A minibinder against a Vitreoscilla DNA-deoxyinosine glycosylase

We start with a helical minibinder of 77 residues, which lies across one helix and the neighbouring loops of the DNA-deoxyinosine glycosylase from Vitreoscilla. All the structures and binding outcomes here come from computation, not experiment.

The target sequence is: MGDDTWKQSFKPIVGTEPKVMILGSLPGDASLQKQQYYAHPRNQFWRLLGDCCGVDLQSFEYADKIDYLQRMPLILWDVIDKAKRQGSLDSAIHQAHTHDLPALLLQYPSIEQVWFNGQQAAKLGQRQLLNAAMVQVVLPSSSPAYTVPYAHKLSHWQQAWQQLFVPD

The starting binder is: MSLARLRFRRLRARLAREGLRIYMQLAREGYSKEERWERMIDELSRRSGLSREALRRVMFAPLTEESAREFFEKYVR

Backbone model:
């Protein structure tokens, strides 16, 4: 069981001409320990993203994952800047301080969509974006705590990917 | 890229740059994130002559031919 301590999210990973900003809520304890996005062995983020773009990202060393992301048209970040949390569960988060999402969107006007990795990210992030005409997508969480079948998660992630990156 | 789509993209970039300056100044003045957004949109609307809805569309809608065409047909003479 983890301590009820302040947890700090990471700096954004900024790709090239980003079209989508992908937002989690707050890194889990495994990610914080390694200082790596989605580091828990059972988190499906790298597998989901890799299957969307046709690259086996899951098998890359972390530095290579980041190098690849920086060539992709996306930004990876979290909604929460810092918060107190006991353990790794989103339901245990309190005293959250969120990032300034509108400021980042203004810095990168190529962004057309925001994707929320899970419901907690969506709840907090959509509050900041109520008046934007921007497309906002809530994706099934990549977290192992969200136990629906992988194929279900992938179908939703792939649908969002195809709608954004395979134009008519 | 069509001329409409290029104009749309250029307008978005200009408004975003101008908006960011306003937004950050409001932050330095102590306004909340929600208040900064609304005040920035109001100020951009005053400067550009575009309605608040037109601004939200050009600044955040998908960068497609359809979005651009609809924007210029509906919100710009």

The binder's first helix lays Ala16, Leu20 and Tyr23 along target Leu106, while Arg12 hydrogen-bonds to the backbone of target Pro109. From the second helix, Arg36 forms a salt bridge with target Asp100, and Trp37 rests against target Pro102. From the third, Phe60 covers the target loop from Ala132 to Met134. Every residue we discuss above position 77 belongs to the target. Each round alters the baseline, the best design so far.

We begin with Arg12→Val, Met40→Leu and Leu63→Arg, and predicted affinity falls. Val12 loses the arginine's hold on target Pro109, and Leu40 only grazes Leu106. Arg63 finds the backbone of Pro109 and Ile111, but apparently cannot make up the difference.

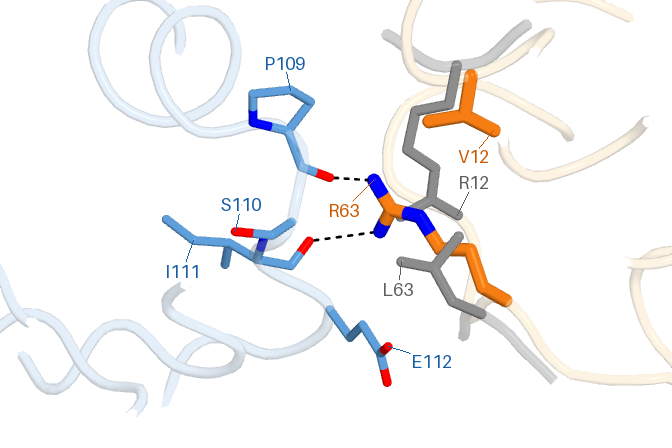
Leu63→Arg and Arg12→Val near target Pro109 to Glu112, with old side chains in gray, new ones in orange and target residues in blue. The close-ups each come from a single predicted structure, whose polar contacts are dashed; the discussion ignores those that don't recur across predictions.

Round two combines Arg12→Lys, Arg56→Val and Met59→Gly. The modelled interface deteriorates sharply, and the binder cannot be placed reliably. The arginines had bonded to the target backbone at Pro109 and Asn131. Valine's side chain cannot donate such a bond, and glycine may loosen the third helix.

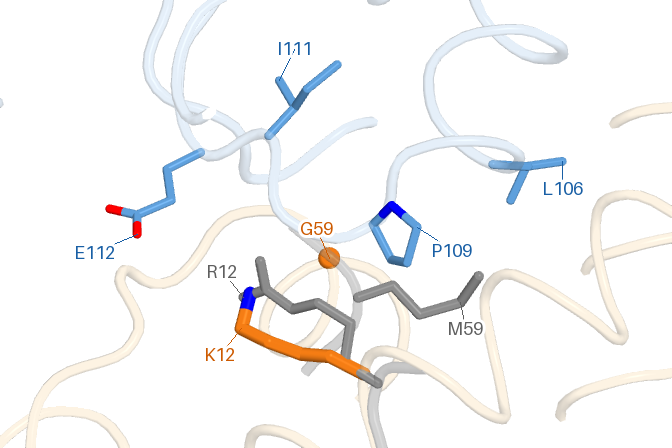
Arg12→Lys and Met59→Gly, overlaid on the baseline pose, near target Leu106, Pro109, Ile111 and Glu112.

With Arg9→Tyr, Ala16→Leu and Arg56→His, predicted affinity holds about level. Tyr9 adds contact with target Pro109 and Ser110, Leu16 touches Leu106 and Pro109 as alanine did, and His56 preserves the bond to the Asn131 backbone. These side chains seem tolerated together, but we keep the starting design.

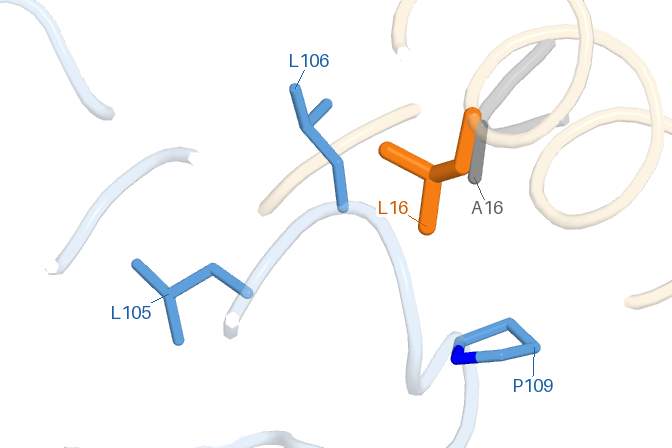
Ala16→Leu beside target Leu105, Leu106 and Pro109.

Round four brings Arg12→Lys, Arg57→Ser and Leu63→Val, and the modelled interaction gets weaker. Lys12 keeps the charge but loses the bond to target Pro109, suggesting that arginine's reach and broad hydrogen-bonding tip matter. Val63 also draws back from Glu112, while position 57 stays marginal.

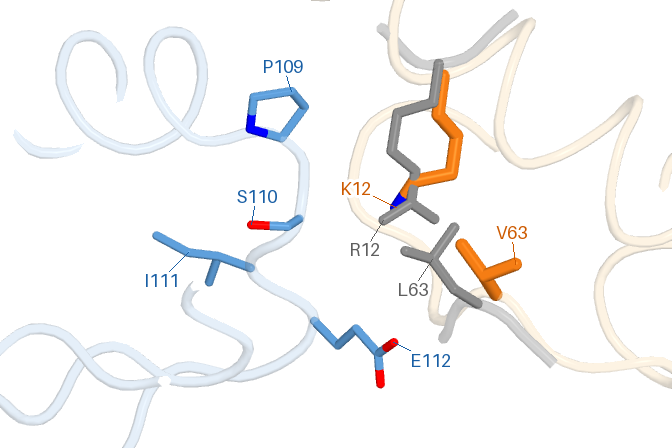
Arg12→Lys and Leu63→Val beside target Pro109 to Glu112.

Next come Ala16→Phe, Tyr23→Asn and Pro62→Tyr. Predicted affinity falls steeply, with no dependable placement. Tyr23 had bonded to target Asp100 while lying against Pro102, Ala103 and Leu106, a span that asparagine is probably too short to cover. The new rings at 16 and 62 could also cause crowding.

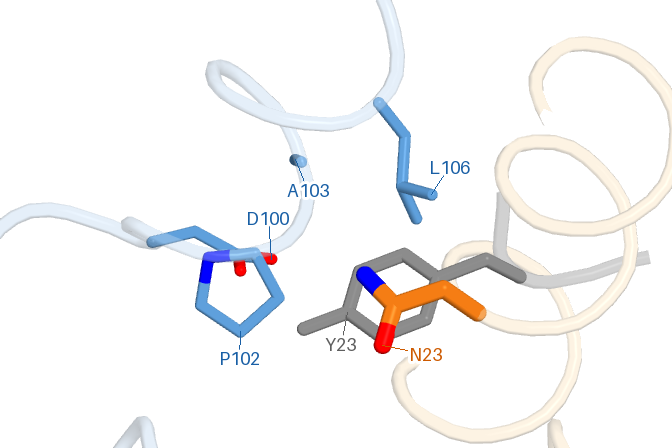
Tyr23→Asn among target Asp100, Pro102, Ala103 and Leu106.

In round six, Trp37→Ala, Phe60→Gly and Pro62→Asn make the modelled interaction far weaker and leave the binder's position uncertain. The original residues covered target Pro102 and the stretch from Ala132 to Val135. Removing that much nonpolar surface is a likely cause.

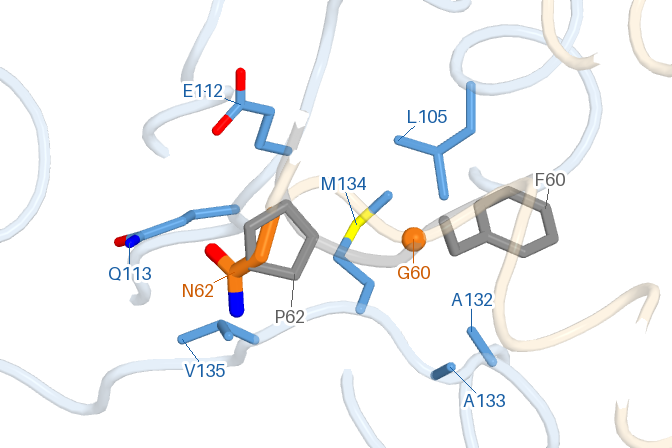
Phe60→Gly and Pro62→Asn, overlaid on the baseline pose, near target Ala132 to Val135.

Round seven pairs Arg57→Gln with Ala61→Gly, and the modelled interface improves. Both positions only brush target Ala133, before and after, so their own contacts do not explain it. Elsewhere, Leu20 gains Ala103, Trp37 gains Ala132 and Phe60 gains Leu106. Perhaps a more flexible loop after the third helix lets the binder settle closer. Both substitutions enter the baseline.

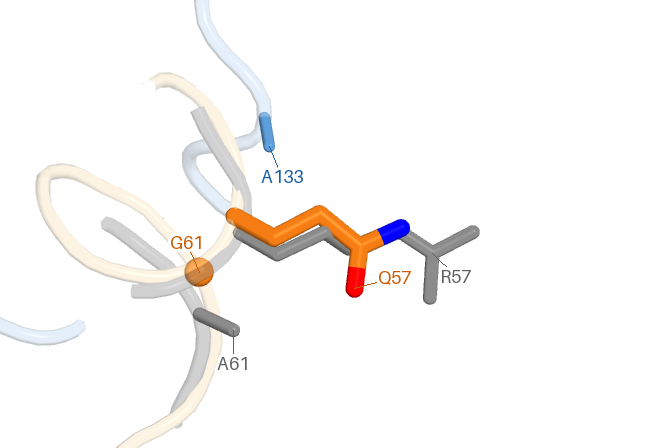
Ala61→Gly and Arg57→Gln beside target Ala133.

Now we try Trp37→Asp, Arg56→Thr and Gly61→Ala. Predicted affinity falls a long way, and no trustworthy arrangement emerges. Aspartate puts a charge where tryptophan met nonpolar Pro102 and Ala132 on the target, and threonine may be too short to reach Asn131. Half of the previous change is also undone.

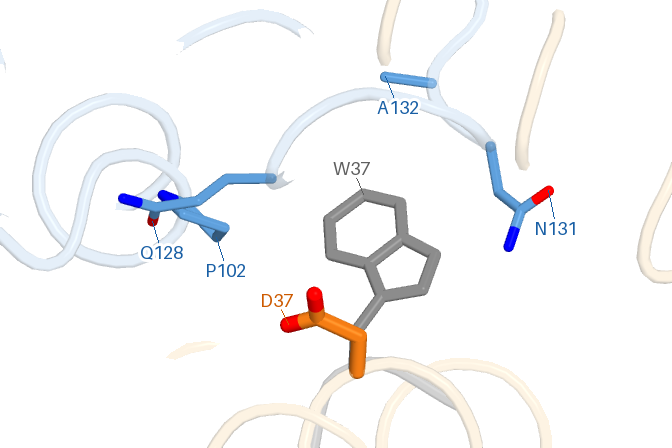
Trp37→Asp, overlaid on the baseline pose, near target Pro102, Gln128, Asn131 and Ala132.

Round nine takes Trp37→Tyr, Leu50→Val and Gln57→Arg, and the modelled interface deteriorates severely, again without a clear placement. Tyrosine's smaller ring may not bridge target Pro102 and Ala132. But Leu50, which made no lasting target contact, could support the fold, and the return to Arg57 may contribute.

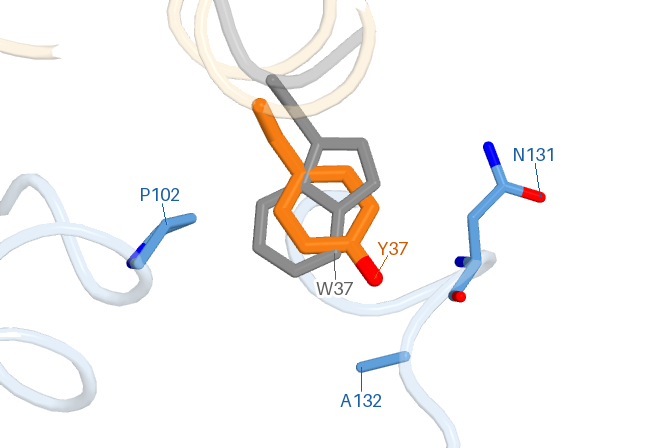
Trp37→Tyr, overlaid on the baseline pose, near target Pro102, Asn131 and Ala132.

On the first helix, Ala13→Leu, Ala16→Lys and Leu20→Lys make the modelled interaction much weaker. Leu13 now touches target Pro109 and Lys16 bonds to its backbone, but Arg12 loses its hold there. Lys16 also gives up Leu106, and Lys20 gives up Ala103. Charged side chains seem poorly suited to this largely nonpolar patch.

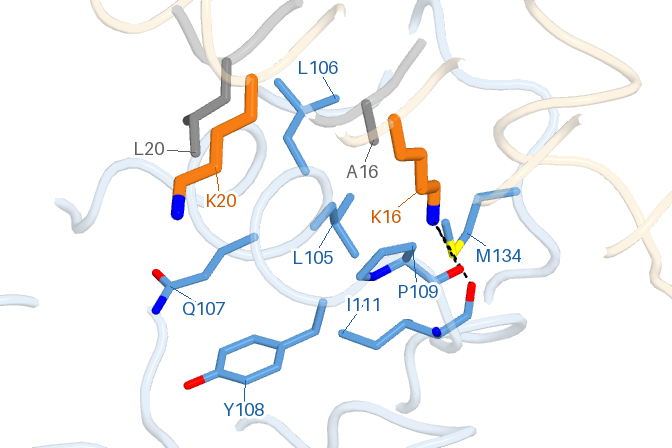
Ala16→Lys and Leu20→Lys near target Leu105 to Pro109.

Round eleven introduces Lys33→Ile, Leu63→Ser and Glu65→Met, and predicted affinity rises. Lys33 had hydrogen-bonded to target Thr98 and His99; isoleucine instead nestles against Asp100, Pro102 and Gln128. Ser63 trades leucine's packing for a hydrogen bond to Glu112, while position 65 stays clear of the target. A snugger nonpolar fit at 33 and a polar partner for Glu112 could both help. All three are carried forward.

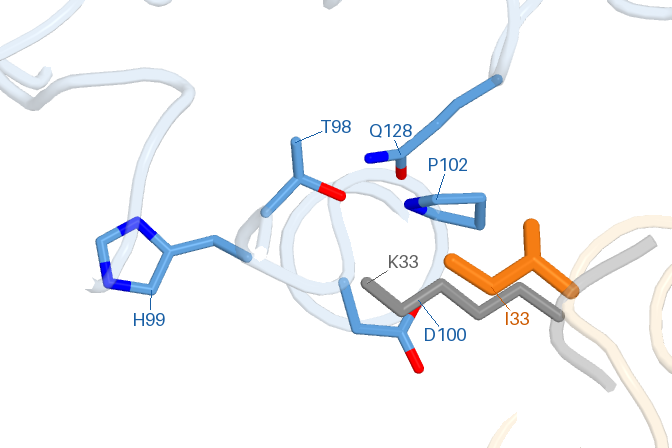
Lys33→Ile among target Thr98, His99, Asp100, Pro102 and Gln128.

From there, Arg12→Ile, Leu20→Trp and Trp37→Asn send predicted affinity sharply down, and the binding arrangement is unresolved. Isoleucine cannot reproduce Arg12's bonds to target Pro109 and Ile111, and tryptophan may be too bulky beside Leu106 and Gln107. Asparagine removes a ring that, in this baseline, also bonds to the Gln128 backbone.

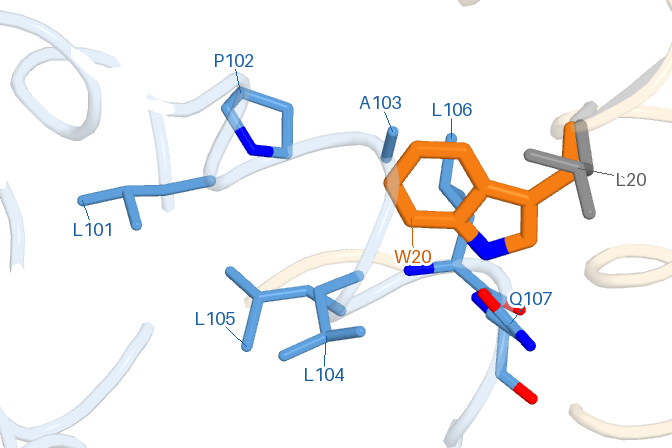
Leu20→Trp, overlaid on the baseline pose, along target Leu101 to Gln107.

With Glu18→Arg and Trp37→Arg in round thirteen, the modelled interface deteriorates greatly. Position 18 remains off the target. Arg37 keeps Pro102 and bonds to the backbone of Gln128 and Leu129, but leaves Ala132, while Glu38 and Arg56 both lose their bonds to Asn131. The new bonding appears a poor exchange for tryptophan's broad, flat surface.

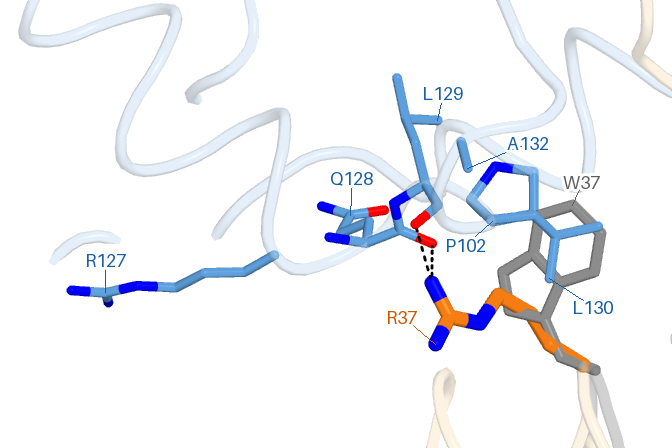
Trp37→Arg near target Pro102, Arg127 to Leu130, and Ala132.

Round fourteen makes Ala16→Val, Glu38→Thr and Phe60→Asp. The modelled interaction gets far weaker, with no convincing placement. Phe60 sat among target Leu106, Ala132 and Met134, where a carboxylate would probably be costly to bury. Valine and threonine are also less comfortable in helices than the residues they replace.

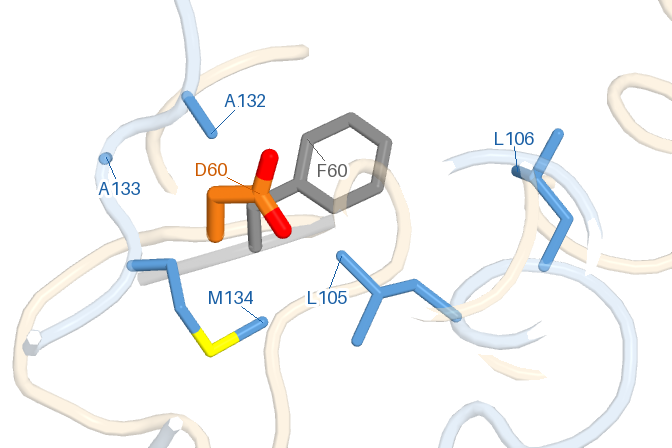
Phe60→Asp, overlaid on the baseline pose, near target Leu105, Leu106 and Ala132 to Met134.

After Glu38→Phe, Gln57→Ile and Ser63→Val, predicted affinity is essentially unchanged, and the baseline stays. Phe38 drops the bond to target Asn131, Val63 replaces the bond to Glu112 with simple contact, and Ile57 remains at the fringe of Ala133. Neither hydrogen bond looks indispensable.

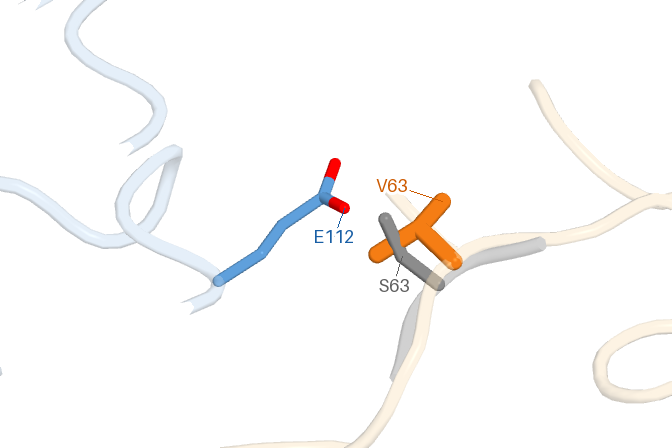
Ser63→Val beside target Glu112.

In round sixteen, Tyr23→Met and Ile33→Ala cause a large fall in predicted affinity. Met23 loses the bond to target Asp100 and only skims that residue and Leu106, while Ala33 no longer engages the target. Nearby contacts from Trp37, Glu38 and Met40 go too, suggesting that the original pair helps seat the second helix.

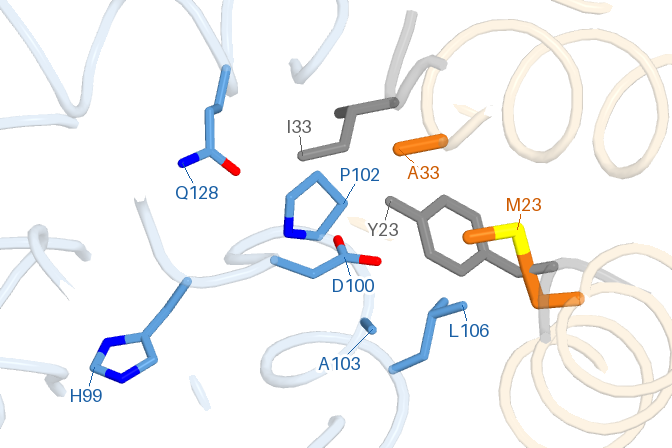
Tyr23→Met and Ile33→Ala near target Asp100, Pro102, Ala103, Leu106 and Gln128.

Round seventeen joins Gly19→Glu with Glu38→Tyr, and the modelled interaction gets much weaker, leaving the binder's placement in doubt. Glu38 had bonded to target Asn131, but phenylalanine was tolerated there earlier. Suspicion therefore falls more on Glu19, which adds bulk and charge close to Leu106, though neither substitution is tested alone.

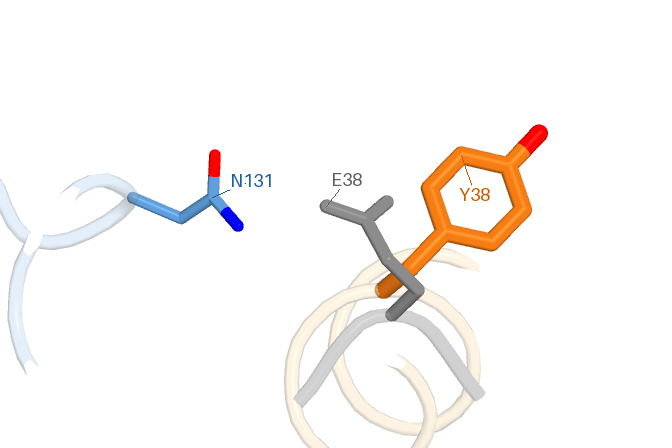
Glu38→Tyr beside target Asn131.

The best design overall is the one from round eleven, carrying Lys33→Ile, Arg57→Gln, Ala61→Gly, Leu63→Ser and Glu65→Met. Its predicted affinity is far above that of the start, and its interface is modelled with confidence.

Its sequence is: MSLARLRFRRLRARLAREGLRIYMQLAREGYSIEERWERMIDELSRRSGLSREALRQVMFGPSTMESAREFFEKYVR

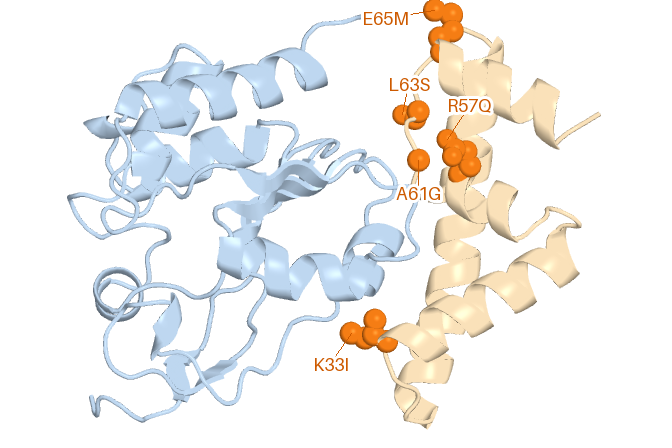
The final complex, with the target in pale blue, the binder in pale orange and side chains that differ from the start as orange spheres.

So what does this target want? Because substitutions came in groups, our answers are inferences. The predictions favor nonpolar cover over target Pro102, Leu106 and Ala132 to Met134, supplied by the binder's aromatic Tyr23, Trp37 and Phe60, with Leu20, Ile33, Met40 and alanine or leucine at 16 filling in. Around that patch, they favor Arg12 reaching the Pro109 and Ile111 backbone, Tyr23 and Arg36 pairing with Asp100, and a donor such as arginine or histidine at 56 for the Asn131 backbone.

The favored design also has glycine at 61, while positions 38, 57 and 63 appear more forgiving. The predictions argue against shrinking the aromatic anchors, replacing Arg12, or bringing charge into the nonpolar patch at 16, 19, 20, 37 or 60, even when that charge makes a new hydrogen bond.